The target is an IPExxxVDY family protein from unclassified Bacteroidota.

Target sequence: MPRKHTLAYVSQEEYRVIAIISSLKDYRFTFFLNQVLGIDLIHYDDIAYARSGDVMCTYSWFCFHDAQLHTNYYLISNKHSGGALLATVKEADYLLLIKNLTDPDRVKQLVSDIRTITNVVTAFEVQPQSVKDMNALLDTNENHEMEQLMKK

The starting design is a 69-residue minibinder with three helices: DLPDSELTEEERIARNMGLLKRFAALYKTMLEMYGPSEAQKQMQEGLEVFFADYPEMRAYYEAYLAENQ

Modelled complex:
Amino acid sequence: MPRKHTLAYVSQEEYRVIAIISSLKDYRFTFFLNQVLGIDLIHYDDIAYARSGDVMCTYSWFCFHDAQLHTNYYLISNKHSGGALLATVKEADYLLLIKNLTDPDRVKQLVSDIRTITNVVTAFEVQPQSVKDMNALLDTNENHEMEQLMKK
Amino acid sequence: DLPDSELTEEERIARNMGLLKRFAALYKTMLEMYGPSEAQKQMQEGLEVFFADYPEMRAYYEAYLAENQ
Repeated sequence: MPRKHTLAYVSQEEYRVIAIISSLKDYRFTFFLNQVLGIDLIHYDDIAYARSGDVMCTYSWFCFHDAQLHTNYYLISNKHSGGALLATVKEADYLLLIKNLTDPDRVKQLVSDIRTITNVVTAFEVQPQSVKDMNALLDTNENHEMEQLMKK
Repeated sequence: DLPDSELTEEERIARNMGLLKRFAALYKTMLEMYGPSEAQKQMQEGLEVFFADYPEMRAYYEAYLAENQ
């Protein structure tokens, strides 16, 4: 008999989002990001996303699951010739999505650490409720993650 | 997109100014998300780390801000 809270749906409250401005290409940025955060983001297939009423674009997508803390990390490029993934933060090159971060003060530490990466001019937390298309992105991200896990 | 070792000084300055112009454009978004005091703190903290890596860029950025108020 299924329990009510076993019926999963995407909730913004489960996520923290960091926007990053950097000149580094995705593979080089991810290499340094793994070092400074002590995580292991791995490159998977690009995530496909259509901005409202527009053309499907693909964005580079990296993922790491911390099994001990049950925390998921996703690094997604924000830039594409067809437009930014999140227009509200169109100046950002990357978005770091963090699902189920157990220590709420950890985000400030993550932001500070990311800022130490050479050729990163800034990183800052995005409030998910201030972004119009956040739920659509989070739904798309969870579906994409499921698809990538099935390819293992 | 290229590492510093593959760029001339002029190319590095141009790339870094591009980043700083995008950083300056971000300020309105930061005000909306954090409010004035915290937005300025966040922006300044990021800039000081960047200028530690590229100290010559401070003068270029200050000139840009003066021209664009």

The site centers on target strand residues Val121 to Glu125, flanked by the target's Ser23, Glu91, Asp93, Arg115 and Asn119. The binder meets it mainly with helices 1 and 2. All structures here are computed, and every verdict on binding is a prediction from a modeled interface rather than a measurement.

Each variant is built on, and compared with, the reference: the best design so far, initially the starting one. Residues belong to the binder unless marked as the target's.

## Variant 1

A colleague expects Arg15Met/Glu45Asp/Leu47Met to bind more poorly than the reference. Does the prediction agree?

Yes, predicted binding is far weaker. In the reference, Arg15 rests against target Ser23 and hydrogen-bonds to target Asn119, Glu45 forms a salt bridge with target Arg115, and Leu47 has no lasting contact. The variant cannot be placed reliably, perhaps because both polar links are disturbed.

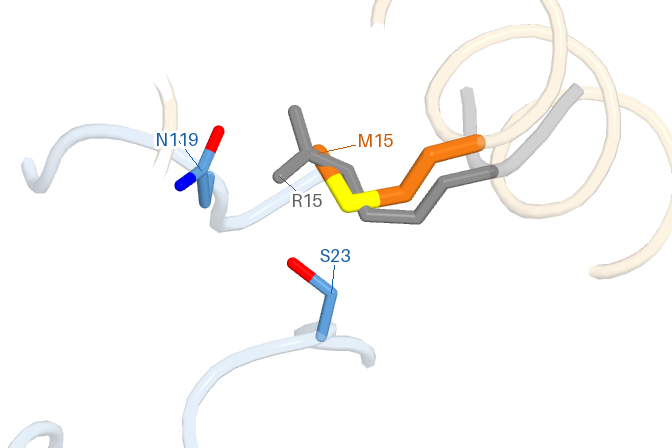
Arg15Met beside target Ser23 and Asn119, with the old side chain gray, the new one orange and target residues blue. These views use one predicted model apiece and draw its polar contacts as dashes; the text follows the consensus of the predictions, so the two can differ.

## Variant 2

Is Arg15Asp/Leu19Met predicted to be a stronger binder?

No, it is modeled as much weaker. Asp15 loses the arginine's contacts, while Met19 keeps the leucine's contact with target Val121 but not with target Ser22 and Ser23. Helix 1 appears to lose its hold on this edge of the site.

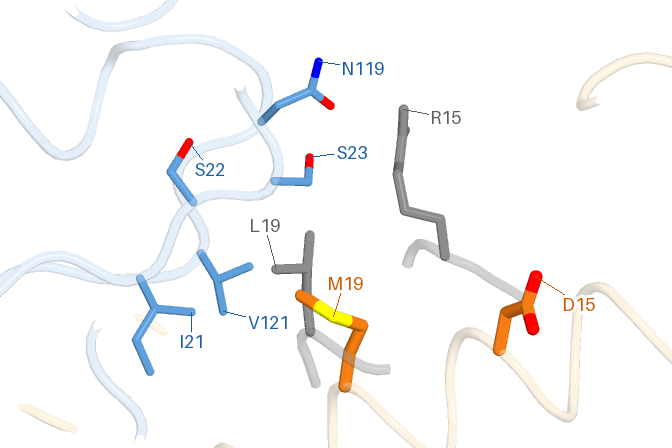
Arg15Asp/Leu19Met near target Ser22, Ser23, Asn119 and Val121.

## Variant 3

How would you rate Leu20Tyr/Gly46Leu for predicted binding?

Very harmful, most likely. Leu20 grazes target Val121, and Gly46 on helix 2 lies just within reach of target Arg115 and Val121. A bulky, nonpolar leucine may crowd that gap, though the variant yields no dependable arrangement to confirm it.

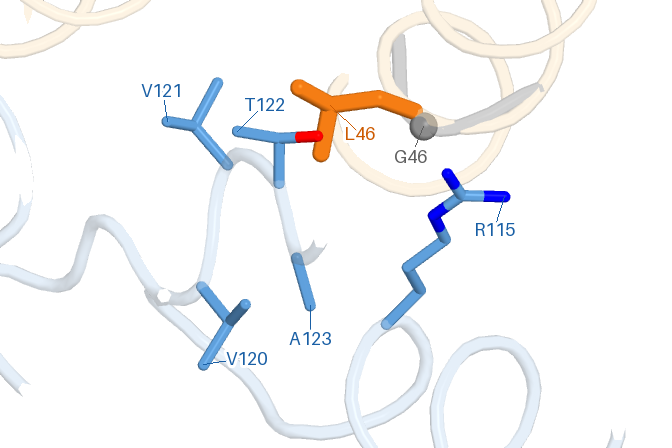
Gly46Leu laid onto the reference pose, near target Arg115, Val121 and Thr122.

## Variant 4

Would Asp4Arg/Tyr54Ile be a stronger or a weaker candidate in the model?

Far weaker, by prediction. Both original loop residues lie by target Asn119, Asp4 brushing it and Tyr54 hydrogen-bonding to it. Isoleucine's side chain cannot make that bond, which may help explain why the variant's placement is uncertain.

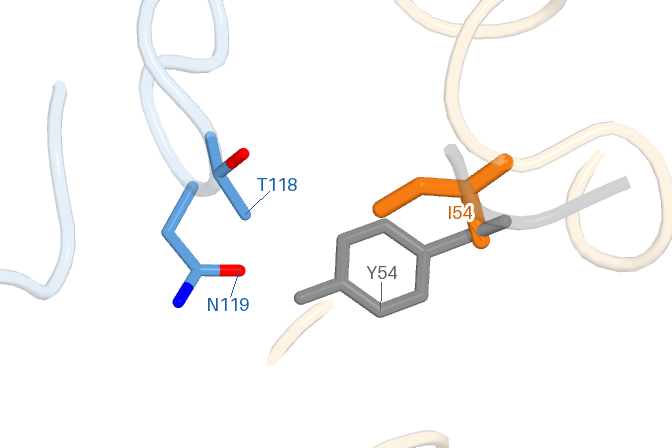
Tyr54Ile beside target Thr118 and Asn119.

## Variant 5

Suppose Leu31Val/Lys41Arg is introduced. What happens to predicted binding?

It improves, and this variant becomes the reference. Neither position touches the target steadily, before or after. Elsewhere, Leu26 gains packing against target Ile21 and Glu91, while Gln42 loses a hydrogen bond to target Arg115. These shifts do not clearly explain the gain.

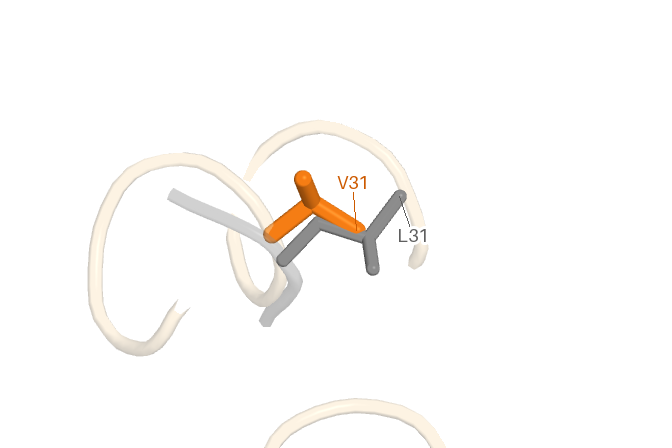
Leu31Val, with no target residue near enough to draw.

## Variant 6

True or false: with Arg22Asn/Gln42Trp, predicted binding falls below that of the reference?

True, and by a wide margin. Arg22 lies against target Ile21 and Glu91 and pairs with target Asp93, despite the nearby positive charge of target Lys79. Short, neutral asparagine cannot supply that salt bridge, and tryptophan adds bulk where Gln42 skims target Arg115 and Phe124. Either could explain why no convincing complex emerges.

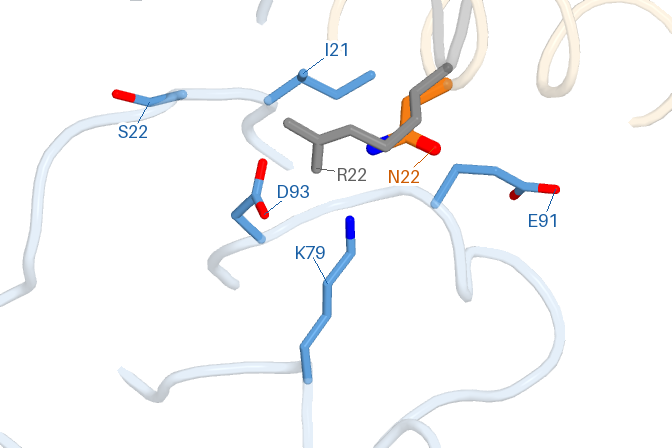
Arg22Asn near target Ile21, Lys79, Glu91 and Asp93.

## Variant 7

Is Tyr27Glu/Thr29Ile/Tyr60Arg predicted to bind more poorly, as a colleague suspects?

No, modeled binding is comparable, and the reference stays. Positions 27 and 60 remain off the interface. Ile29 settles against target Thr88, which threonine only grazed, but Asp1 loses contacts with target Leu24, Lys25 and Arg28. The gain and losses may cancel.

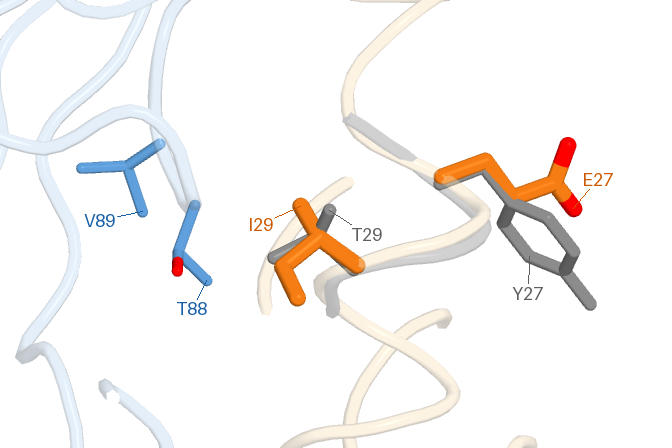
Tyr27Glu/Thr29Ile with target Thr88 and Val89.

## Variant 8

Does Met33Lys/Val49Ala make a stronger binder in the model?

No, it is predicted to be far weaker, with no trustworthy placement. Met33 nestles against target Val126 and Ser130, and Val49 lightly touches target Arg115 and Thr116. Lysine's charge probably suits the nonpolar target valine poorly, although trimming Val49 may also matter.

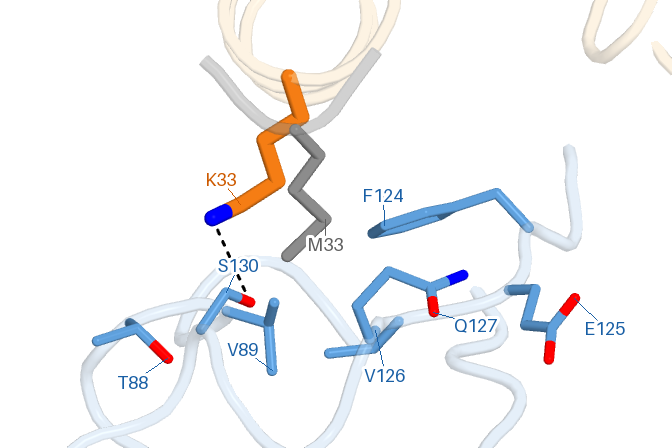
Met33Lys near target Phe124, Val126 and Ser130.

## Variant 9

How does Arg22Lys/Met33Thr/Tyr34Gln rate as a change to predicted binding?

Severely harmful, most likely. Lysine keeps Arg22's charge but lacks its broad, flat tip for pairing with target Asp93. Threonine has less reach toward target Val126, and glutamine replaces a tyrosine that hydrogen-bonds to target Gln127 and the target Glu125 backbone. The modeled complex is too uncertain to show which change matters.

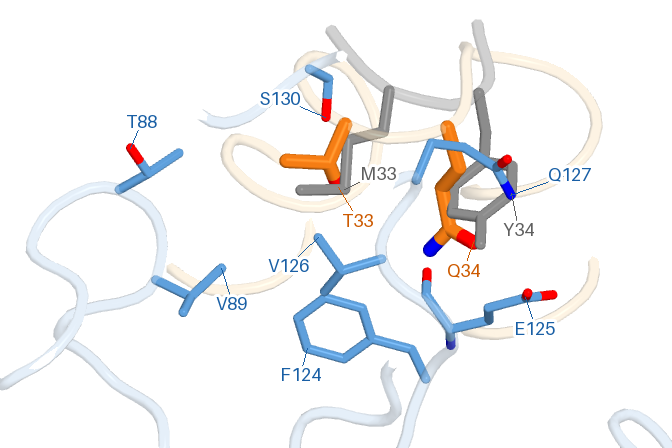
Met33Thr/Tyr34Gln near target Glu125, Val126 and Gln127.

## Variant 10

Would you expect Leu19Lys/Leu20Glu to be a stronger or a weaker candidate?

Weaker, the prediction suggests. Leu19 covers target Ser22, Ser23 and Val121, and Leu20 brushes that valine, whereas neither charged replacement holds a contact. New interactions, including a salt bridge from Arg22 to target Glu91, come with lost contacts at Asp1. Charge seems poorly suited to this uncharged patch.

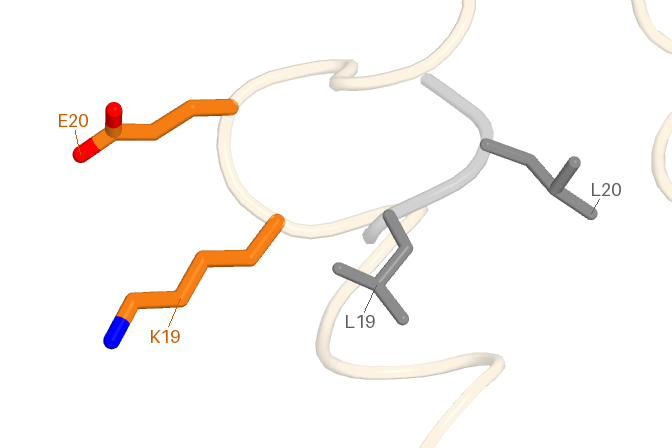
Leu19Lys/Leu20Glu, with the old binder laid onto the new pose and no target residue near enough to draw.

## Variant 11

Suppose the binder carries Glu9Pro/Gly46Ser. How does its modeled binding respond?

It strengthens, making this the new reference. Ser46 hydrogen-bonds to target Arg115 and Thr122 and fits against the latter, while Gln42 regains its bond to target Arg115. A small hydroxyl side chain plausibly suits the polar gap left by glycine. Position 9 has no steady contact either way, but proline could contribute indirectly.

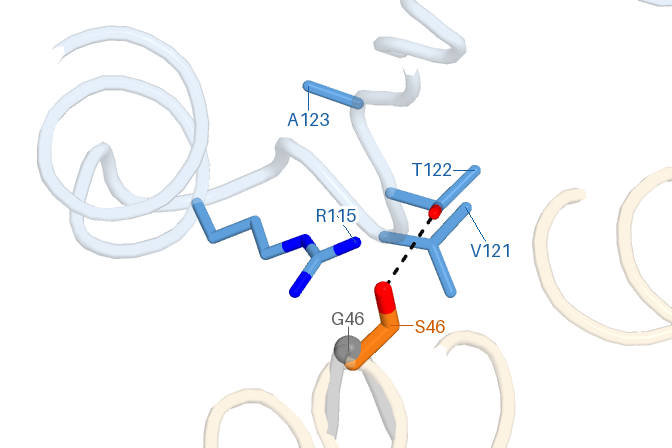
Gly46Ser beside target Arg115 and Thr122.

## Variant 12

True or false: Leu19Ala/Tyr27Glu/Met57Ser is predicted to bind less well than the reference?

False; predicted binding is better, and all three substitutions carry forward. Ala19 gives up the leucine's packing and only grazes target Ile21 and Val121, while positions 27 and 57 stay out of contact. Phe50 gains packing against target Asn119 and Val120, so the smaller residue may let helix 2 settle more snugly.

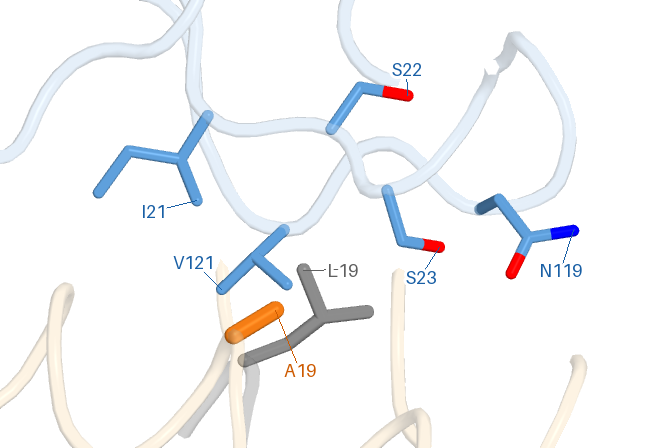
Leu19Ala near target Ile21, Ser22, Ser23 and Val121.

## Variant 13

A colleague thinks Asn16Trp/Ala19Leu/Glu45Arg lowers predicted binding. Do you agree?

Your colleague's guess holds: the variant is modeled as weaker. Leu19 again packs broadly, but Trp16 loses the asparagine's faint contact with target Asn119, and Phe50 no longer rests on that residue. Arg45 replaces the salt bridge to target Arg115 with a like charge, a plausible cost.

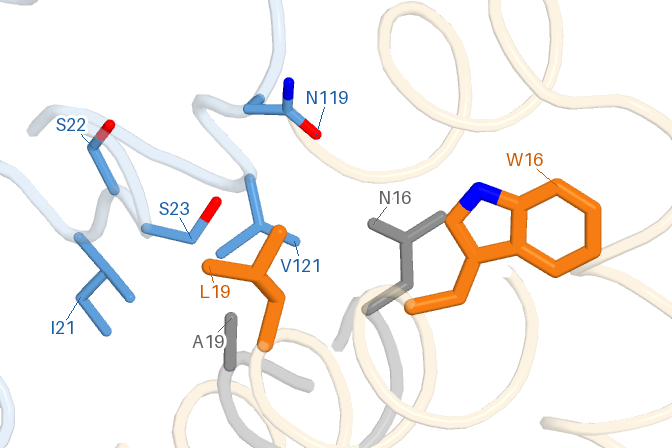
Asn16Trp/Ala19Leu near target Ser23, Asn119 and Val121.

## Variant 14

Is Tyr34Arg/Ser46Asn expected to bind more strongly?

No, the prediction is far weaker binding. Asn46 keeps the serine's hydrogen bonds and adds one to the target Ala123 backbone. However, Arg34 loses the tyrosine's bond to the target Glu125 backbone, and Gln42 loses its bond to target Arg115. These losses, or strain from the larger asparagine, may outweigh the gain.

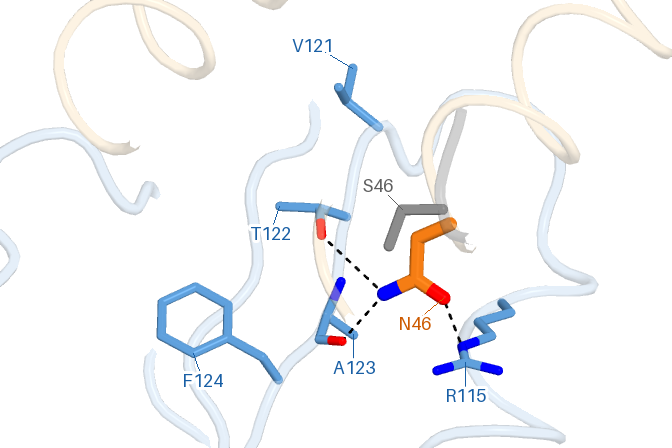
Ser46Asn beside target Arg115, Thr122 and Ala123.

## Variant 15

What rating would you give Asp1Glu/Arg15Leu/Phe50Thr for modeled binding?

Harmful, most likely. Glu1 keeps the aspartate's charge yet loses its salt bridge with target Arg28 and its contacts with target Leu24 and Lys25. Leu15 scarcely reaches target Ser23. Thr50 trades aromatic packing across target Asn119, Val120 and Val121 for a hydrogen bond to the target Val121 backbone, perhaps a poor exchange.

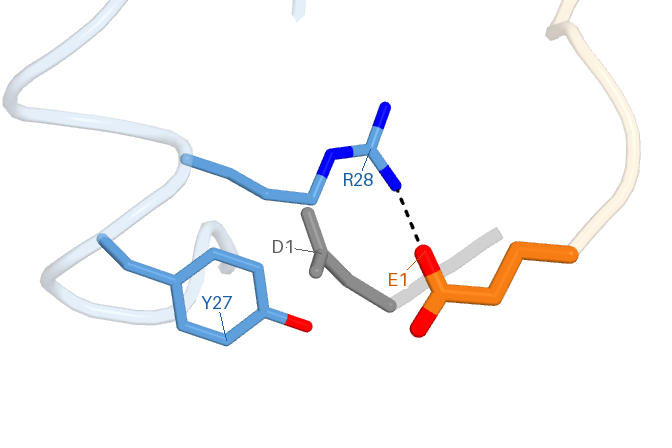
Asp1Glu near target Tyr27 and Arg28, with the old binder laid onto the new pose.

## Variant 16

Would Arg15Glu/Leu26Gln/Gln42His be predicted as a stronger or a weaker candidate?

Much weaker, it seems from the model. His42 preserves the bond to target Arg115, but Glu15 only skims target Ser23, and Asp1 loses its salt bridge. Gln26 retains the leucine's partners and adds a bond to the target Glu91 backbone, yet placing a polar amide against target Phe124 may be costly.

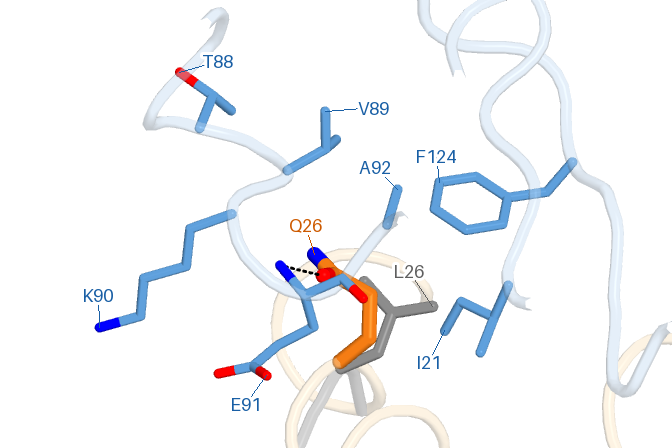
Leu26Gln near target Val89, Glu91 and Phe124.

## Variant 17

Suppose Leu2Val/Tyr64Trp is introduced. What becomes of predicted binding?

Probably little changes, so the reference stands. Val2 loses the leucine's glancing contact with target Arg28, and position 64 on helix 3 has no steady contact with either side chain. Both appear peripheral.

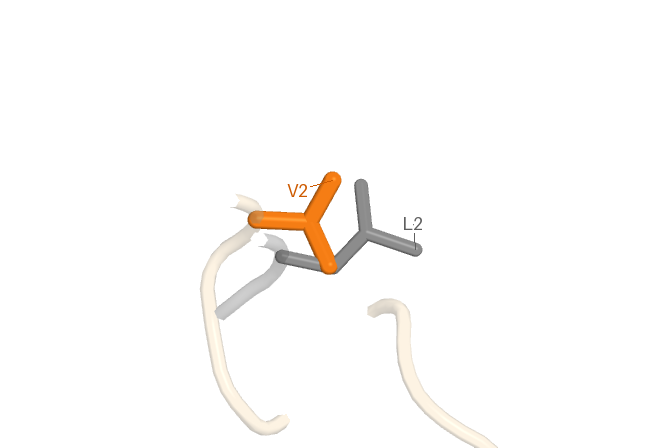
Leu2Val, with no target residue near enough to draw.

## What the predictions favor

The best design is variant 12, which carries Glu9Pro/Leu19Ala/Tyr27Glu/Leu31Val/Lys41Arg/Gly46Ser/Met57Ser. It is predicted to bind far better than the starting design, with a confidently modeled interface.

Final sequence: DLPDSELTPEERIARNMGALKRFAALEKTMVEMYGPSEAQRQMQESLEVFFADYPESRAYYEAYLAENQ

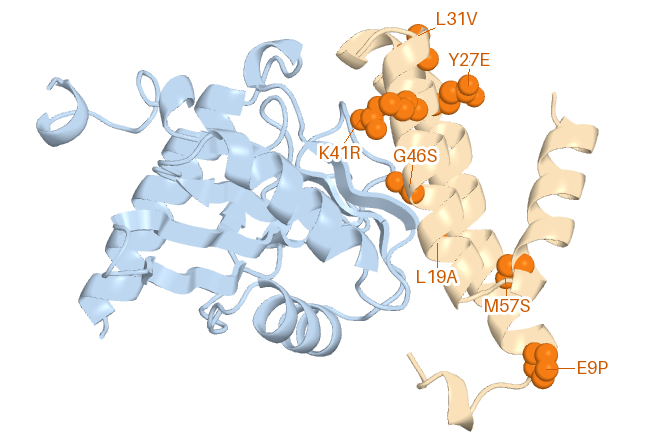
The final complex, with the target pale blue, the binder pale orange and side chains that differ from the start as orange spheres.

Because every variant combines substitutions, preferences at single positions are inferences. The predictions favor a nonpolar center: Phe23 and Phe50 around target Val121, Leu26 and Met30 on target Phe124, and Met33 on target Val126. Small residues appear to suit its borders, with alanine at 19 and a serine at 46 that bonds to target Arg115 and Thr122.

Around that center, the favored design matches charges, pairing Asp1 with target Arg28, Arg22 with target Asp93, and Glu45 with target Arg115, which Gln42 also hydrogen-bonds. It keeps the long Arg15 against target Ser23, and uses Tyr34 and Tyr54 for hydrogen bonds to the target's Glu125 backbone and Thr118, respectively.

The predictions argue against charge at 19, 20 or 33, polar replacements at 26 or 50, bulk at 46, a positive residue at 45, and replacing Arg15, Arg22 or either interface tyrosine.